# Shaping a minibinder for an archaeal TNase-like protein

The target is a TNase-like domain-containing protein from Candidatus Bathyarchaeota archaeon.

Target sequence: MRDLPRRATVVKVDDAATFIIRPNMAVKLAGIQAPPMGTEESRRAKAELERLLLRKKVEFETREWDRLGRSIAFVRIDGVDVNKAMEEFLESLRSESP

Starting binder sequence: HAKFDEKALGGVTEEELKKILEKVYYLFADIVQDDNWSEKDWKKLEKYNALYKKLFIKYKDGKATKKDYEKLKKLEKKLKKILKKKNQ

Co-folded model of the target and the binder:
Amino acid sequence: MRDLPRRATVVKVDDAATFIIRPNMAVKLAGIQAPPMGTEESRRAKAELERLLLRKKVEFETREWDRLGRSIAFVRIDGVDVNKAMEEFLESLRSESP
Amino acid sequence: HAKFDEKALGGVTEEELKKILEKVYYLFADIVQDDNWSEKDWKKLEKYNALYKKLFIKYKDGKATKKDYEKLKKLEKKLKKILKKKNQ
Repeated sequence: MRDLPRRATVVKVDDAATFIIRPNMAVKLAGIQAPPMGTEESRRAKAELERLLLRKKVEFETREWDRLGRSIAFVRIDGVDVNKAMEEFLESLRSESP
Repeated sequence: HAKFDEKALGGVTEEELKKILEKVYYLFADIVQDDNWSEKDWKKLEKYNALYKKLFIKYKDGKATKKDYEKLKKLEKKLKKILKKKNQ
């Protein structure tokens, strides 16, 4: 039962690794570390997650909870692995010249 | 994990706390899959989610009490009732 993915609509993206579903429930992408707040990398990565998820229905499978009770999850949209997509996007940002 | 105050727990174990927190979380996860709840119901669920997070933090800090456990059991019943109403 708890192994089954749940589906929910993303209402907000907080950073490159964190989105919000109703009712104000935060979900974090397992294995993804958001870049430091205030950097261009952070802005671009947040925008990419918004492009992928915002106002769309995602599937999430909770693996654990952080100290604040936020779900840490594997996330998919239409069969696409969002965790891997964000990992690849962040890596591409690091490979860009200063 | 922080040590729990055994007197404050009144016989409730850490494992029982962990299990009720998981049950409540997955009830929320089941409920929110339906986009068609009324705004009144969403507001009620938001209030319940705020309570759940507060109790989760108390659990993680080793500060949960027997009264907190009873609040979680009550919350479980309320969420089950909401989910059952939608399935009728």

Every structure and outcome here comes from computer prediction, not from laboratory measurement.

## Helix 1 and the target's R2, R6 and R7

What is the verdict on Q to E at position 33? This glutamine on the binder's helix 1 rests against the target's R6 and R7 and hydrogen-bonds to the R7 backbone. Unfavorable: predicted binding is weaker than for the starting design. E33 keeps those contacts and adds a hydrogen bond from its backbone to the target's K57, so the contacts leave the decline unexplained.

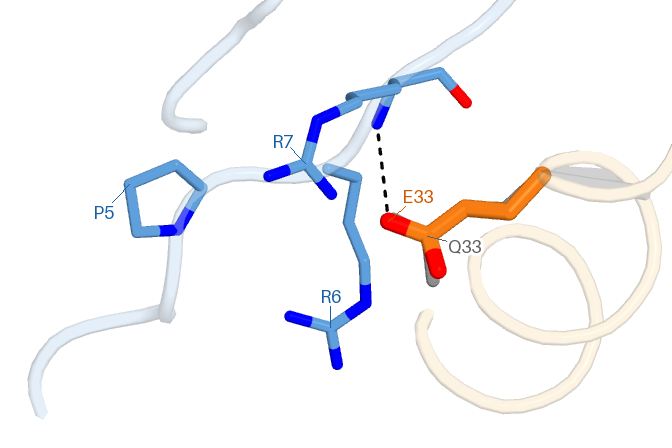
Q to E at position 33 beside the target's R6 and R7, with the old side chain gray, the new one orange and target residues blue. Each close-up shows one of several predicted models, with close polar atoms joined by dashes; the text counts only contacts that most of the models share.

What does Y to S at position 26 do? The tyrosine lies against the target's R2, R6 and W65. It weakens predicted binding. Serine hydrogen-bonds to R6 but gives up the ring's packing, probably the greater loss.

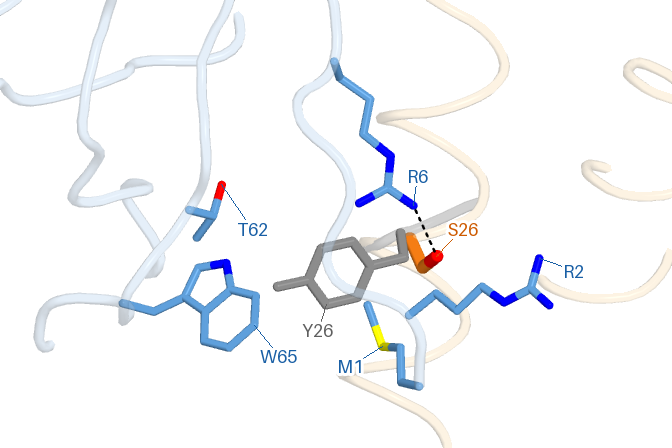
Y to S at position 26, with the target's R2, R6 and W65.

## Across both helices

Take Y to F at position 26, D to E at 30, L to I at 45 and Y to D at 52. Binder D30 forms a salt bridge with the target's R6, L45 touches P23, and Y52 only grazes W65, which Y26 also meets. True or false: this candidate should bind less tightly than the best design so far? True, and by a wide predicted margin. No reliable bound arrangement emerges, so no single replacement can be blamed.

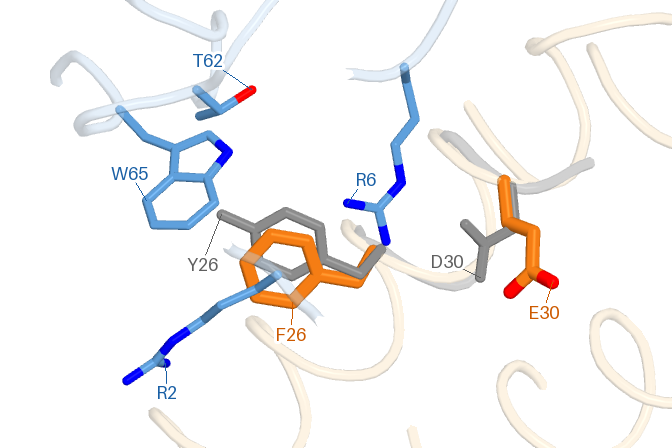
Y to F at position 26 and D to E at 30, laid onto the earlier pose near the target's R6 and W65.

Can you tell whether E to R at position 22, E to M at 39, K to N at 53 and D to E at 61 affect binding? The binder's three acids pair with the target's R2, R22 and R67, respectively, while K53 brushes N24 and L68. They seem to: predicted binding weakens sharply, and the binder's placement becomes uncertain. Removing two acids and adding an arginine plausibly suits this arginine-rich surface poorly.

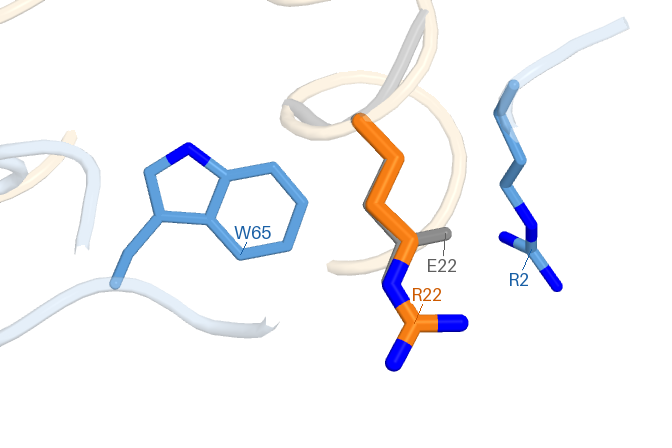
E to R at position 22, laid onto the earlier pose beside the target's R2 and W65.

If Y to F at position 26 were the only difference, removing the hydroxyl from the ring against the target's R2, R6 and W65, would binding remain the same? Yes, roughly, in the prediction, and the tyrosine stays. F26 meets the target's M1, T62 and W65. Considering serine's result, the ring appears to matter more than the hydroxyl.

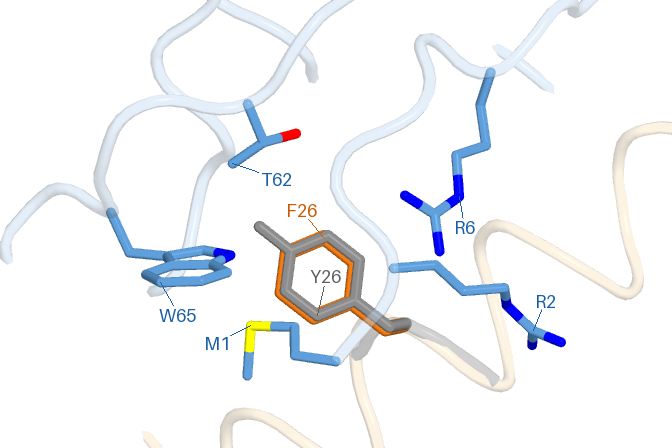
Y to F at position 26, with the target's M1, T62 and W65.

How should we judge E to W at position 22, F to L at 28, E to Q at 39 and D to I at 61? The acids pair with the target's R2, R22 and R67, and F28 covers M25. Unfavorably: weaker binding is expected. W22 touches the target's W65, L28 keeps M25, Q39 hydrogen-bonds to R22, and I61 finds no steady partner. Three salt bridges disappear, which may be the cost.

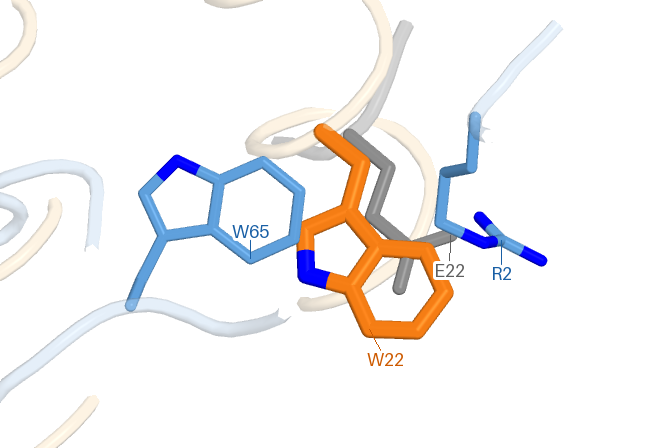
E to W at position 22, with the target's R2 and W65.

What comes of E to V at position 22, Y to I at 25, Y to D at 26 and D to W at 61? The first three residues all touch the target's W65, Y25 also hydrogen-bonds to T62 and S71, and D61 pairs with R67. Predicted binding falls steeply, with no dependable docking. Stripping two aromatic rings from around W65 is one possible cause.

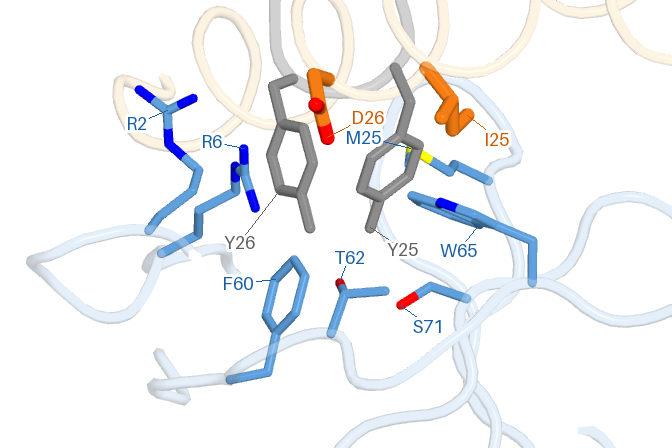
Y to I at position 25 and Y to D at 26, with the target's R6, T62, W65 and S71.

Consider E to H at position 22, V to L at 32, E to I at 39 and E to Q at 46. These residues meet the target's R2 and W65, P23, R22 and N24, respectively. Is it true that binding should be looser? Yes, far looser in the model, which settles on no trustworthy arrangement. Losing three acids may hurt, but their effects cannot be separated from the leucine's.

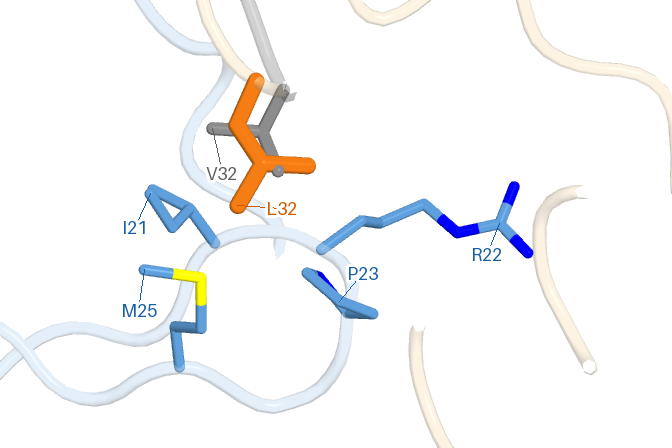
V to L at position 32, laid onto the earlier pose near the target's I21, P23 and M25.

## Helix 2 and the target's loops

Does F to L at position 56 affect binding? The phenylalanine sits against the target's W65 and G69. It seems to: predicted binding weakens greatly. Leucine reaches both residues, but the binder's Y26 loses W65. A broad, flat ring probably supports this aromatic cluster better than a branched chain does.

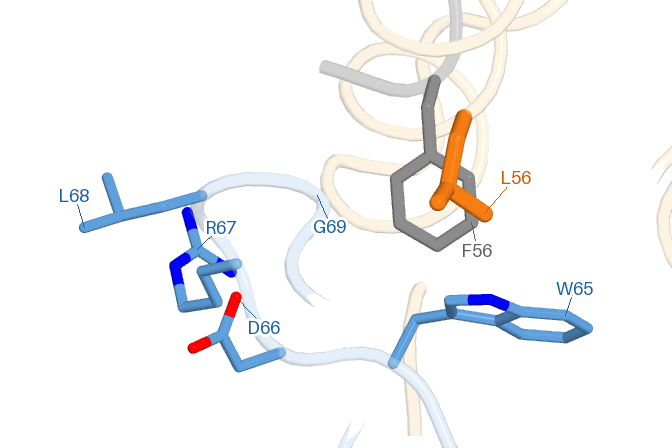
F to L at position 56, with the target's W65 and G69.

With only N to W at position 49, would binding stay the same? The asparagine hydrogen-bonds to the backbone of the target's P23 and N24. No, it is predicted to increase, and this candidate becomes the best design so far. W49 keeps a bond to N24 and packs against M25, as the binder's V32 now does. Covering that methionine likely helps, while losing the salt bridge from binder E22 to R2 is evidently tolerable.

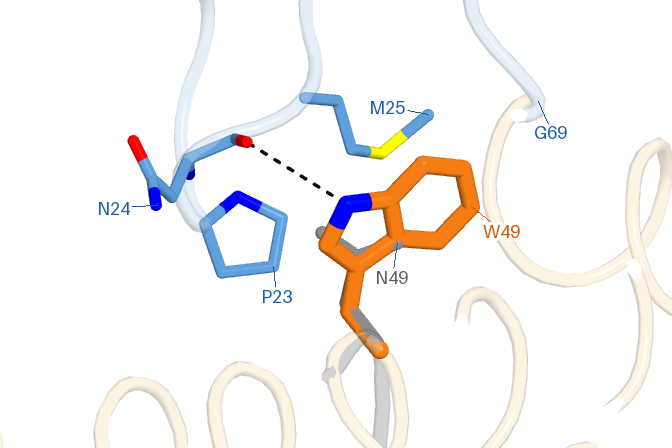
N to W at position 49, with the target's P23, N24 and M25.

## Around the target's M25 and L68

What is the verdict on Y to A at position 25, A to L at 29, V to P at 32 and K to R at 60? Y25 spans the target's M25, T62, W65 and S71, while the others touch R6, M25 and R67, respectively. Unfavorable: computed binding is weaker than for the design carrying W49. The binder shifts, with L29 reaching much of the tyrosine's former patch and P32 lacking a steady contact. The lost ring and a helix-disrupting proline are both suspects.

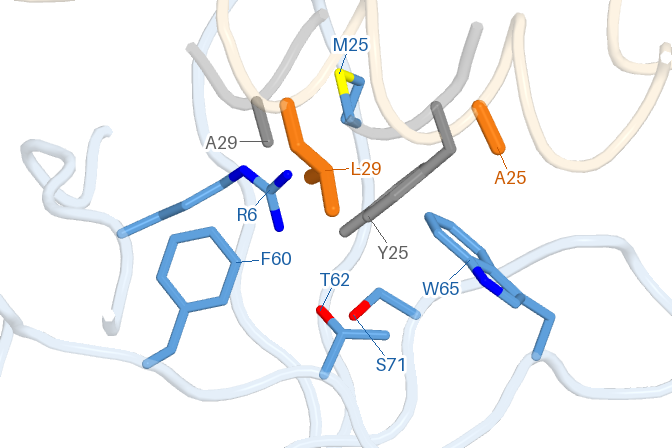
A to L at position 29 and Y to A at 25, with the target's R6, M25, T62 and W65.

What happens with E to W at position 22, F to Q at 28, A to L at 29 and W to F at 49? E22 touches the target's W65, A29 touches R6, and F28 and W49 share M25. Modelled binding weakens markedly. Those packing partners remain, but F49 cannot donate tryptophan's hydrogen bond to the target's N24, and Q28 puts a polar group against the methionine. Either could contribute.

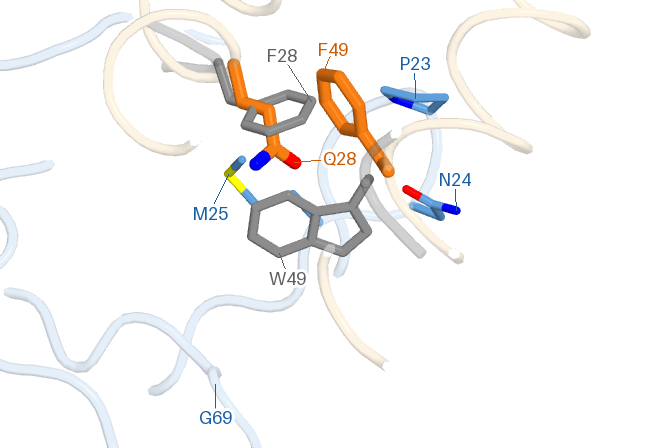
W to F at position 49 and F to Q at 28, with the target's N24 and M25.

True or false: K to R at position 53, where the lysine just skims the target's L68, loosens binding? False; predicted binding is roughly equal, and lysine stays. Arginine adds a hydrogen bond to the L68 backbone, perhaps worth little where water can supply the same bond.

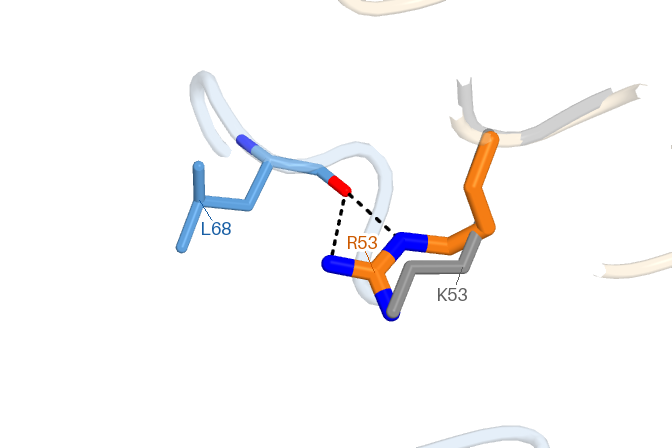
K to R at position 53, with the target's L68.

## The middle of helix 1

Can you tell whether D to N at position 30 matters? The aspartate forms a salt bridge with the target's R6. It seems to: predicted binding drops sharply. Asparagine is similar in size and still hydrogen-bonds to R6, which points to the negative charge as the important feature.

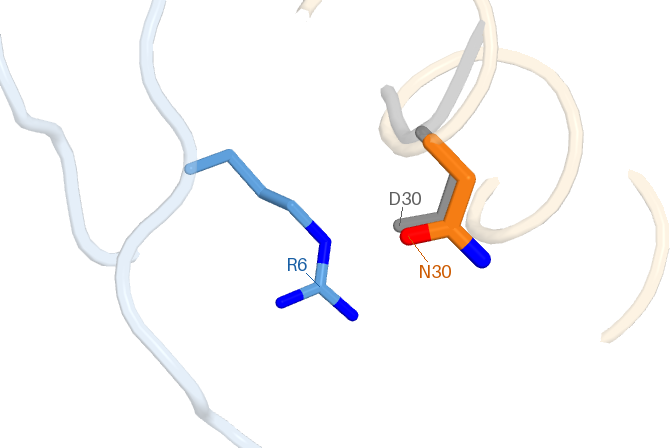
D to N at position 30, with the target's R6.

If A to R at position 29 were the only change, where the alanine nestles against the target's R6, would binding hold? No, it is expected to decrease greatly. R29 gains a salt bridge with the target's D3, but the binder's Y26 loses W65 and its F28 loses M25. A long, positive side chain beside R6 probably disturbs the fit.

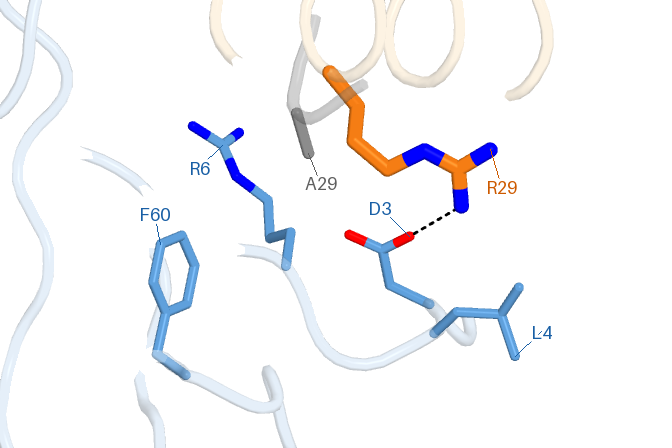
A to R at position 29, with the target's D3 and R6.

How does Y to W at position 25 fare? The tyrosine packs against the target's M25, T62, W65 and S71, hydrogen-bonding to T62 and S71. Favorably: predicted binding is stronger, and W25 joins W49 in the best design so far. Tryptophan forfeits the hydrogen bonds but keeps the packing and reaches the target's F60. Wider nonpolar coverage likely repays the loss in this setting.

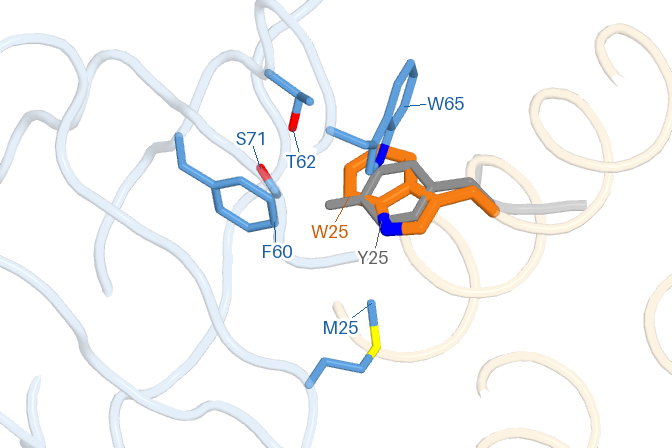
Y to W at position 25, with the target's M25, F60, T62, W65 and S71.

## Around the target's I21, R22 and P23

What does L to N at position 45 do? The leucine rests on the target's P23. It weakens predicted binding substantially. Asparagine still touches P23, but the binder's W25 loses the target's F60 and its Y26 loses R6. The cost may lie in this wider rearrangement.

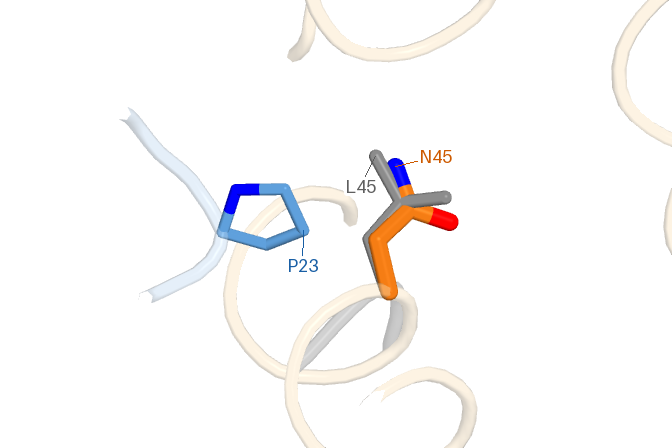
L to N at position 45, with the target's P23.

Now combine W to Y at position 25, V to A at 32, Q to E at 33 and L to N at 45. W25 covers the patch around the target's F60, V32 touches M25, Q33 meets R6, R7 and K57, and L45 touches P23. Is it true that this candidate should bind less tightly than the best design so far? No; it is predicted to bind more tightly, and all four replacements carry forward.

Y25 now touches the target's M25 and W65, A32 meets I21, E33 retains R7 and K57, and N45 keeps P23. E33 and N45 were each unfavorable alone, and tyrosine had lost to tryptophan. Perhaps the smaller alanine lets the helices settle differently, but no candidate isolates it.

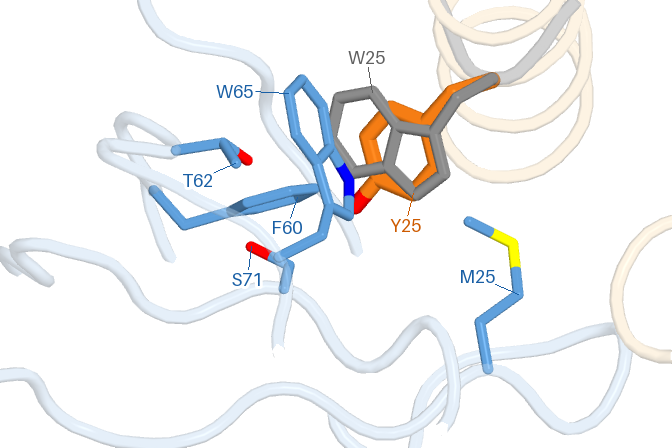
W to Y at position 25, with the target's M25, F60 and W65.

Do A to V at position 32, E to Q at 33, E to K at 39 and W to Y at 49 affect binding? A32 touches the target's I21, E33 meets R7 and K57, E39 pairs with R22, and W49 engages N24 and M25. They seem to: predicted binding weakens greatly. V32 and Q33 touch more target residues, but K39 has no stable partner and Y49 lacks the backbone bond to N24. Reversing the charge opposite R22 is a plausible contributor.

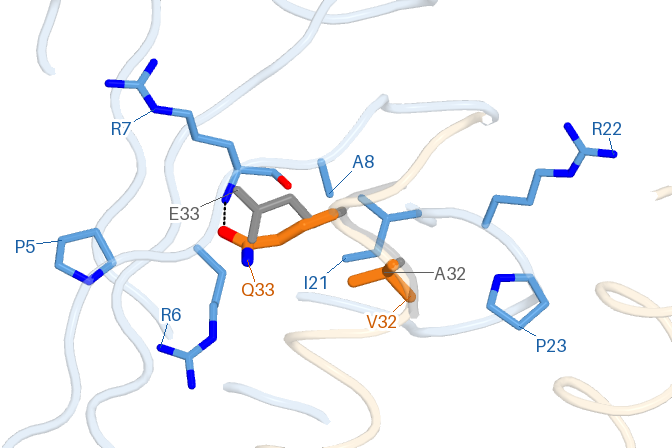
A to V at position 32 and E to Q at 33, with the target's R6, R7, A8, I21 and R22.

## What this target wants

The best design overall differs from the start by V to A at position 32, Q to E at 33, L to N at 45 and N to W at 49. Its interface is confidently modelled, and its predicted binding is far stronger than the starting design's.

Its sequence: HAKFDEKALGGVTEEELKKILEKVYYLFADIAEDDNWSEKDWKKNEKYWALYKKLFIKYKDGKATKKDYEKLKKLEKKLKKILKKKNQ

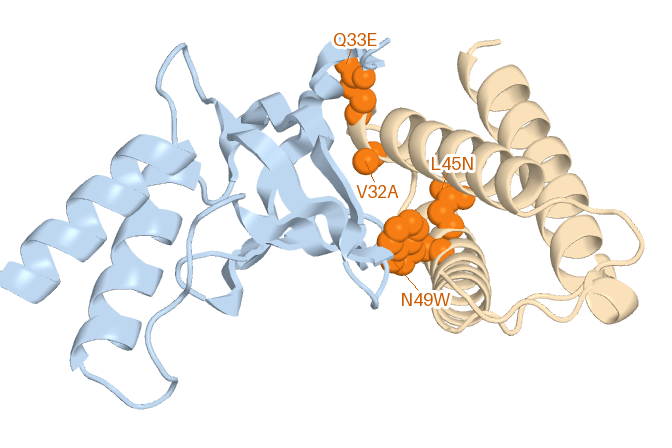
The final complex, with the target pale blue, the binder pale orange and side chains that differ from the start as orange spheres.

The predictions favor aromatic rings at binder positions 25, 26 and 56 around the target's W65, and tryptophan at 49, covering M25 alongside F28 and bonding to the N24 backbone. They also favor a negative charge at 30, opposite the target's R6. Binder D35, E39 and D61 pair with the target's K57, R22 and R67, and W42 rests on R22 and P23, though none of these four is tested alone.

Small side chains are retained at 29 and 32, while E33 and N45 are supported only in combination with A32 and Y25. The predictions discourage shrinking the rings at 26 or 56, neutralizing D30, placing arginine at 29, or removing several acids at once. Above all, they caution against trading an existing snug fit for an extra hydrogen bond or salt bridge.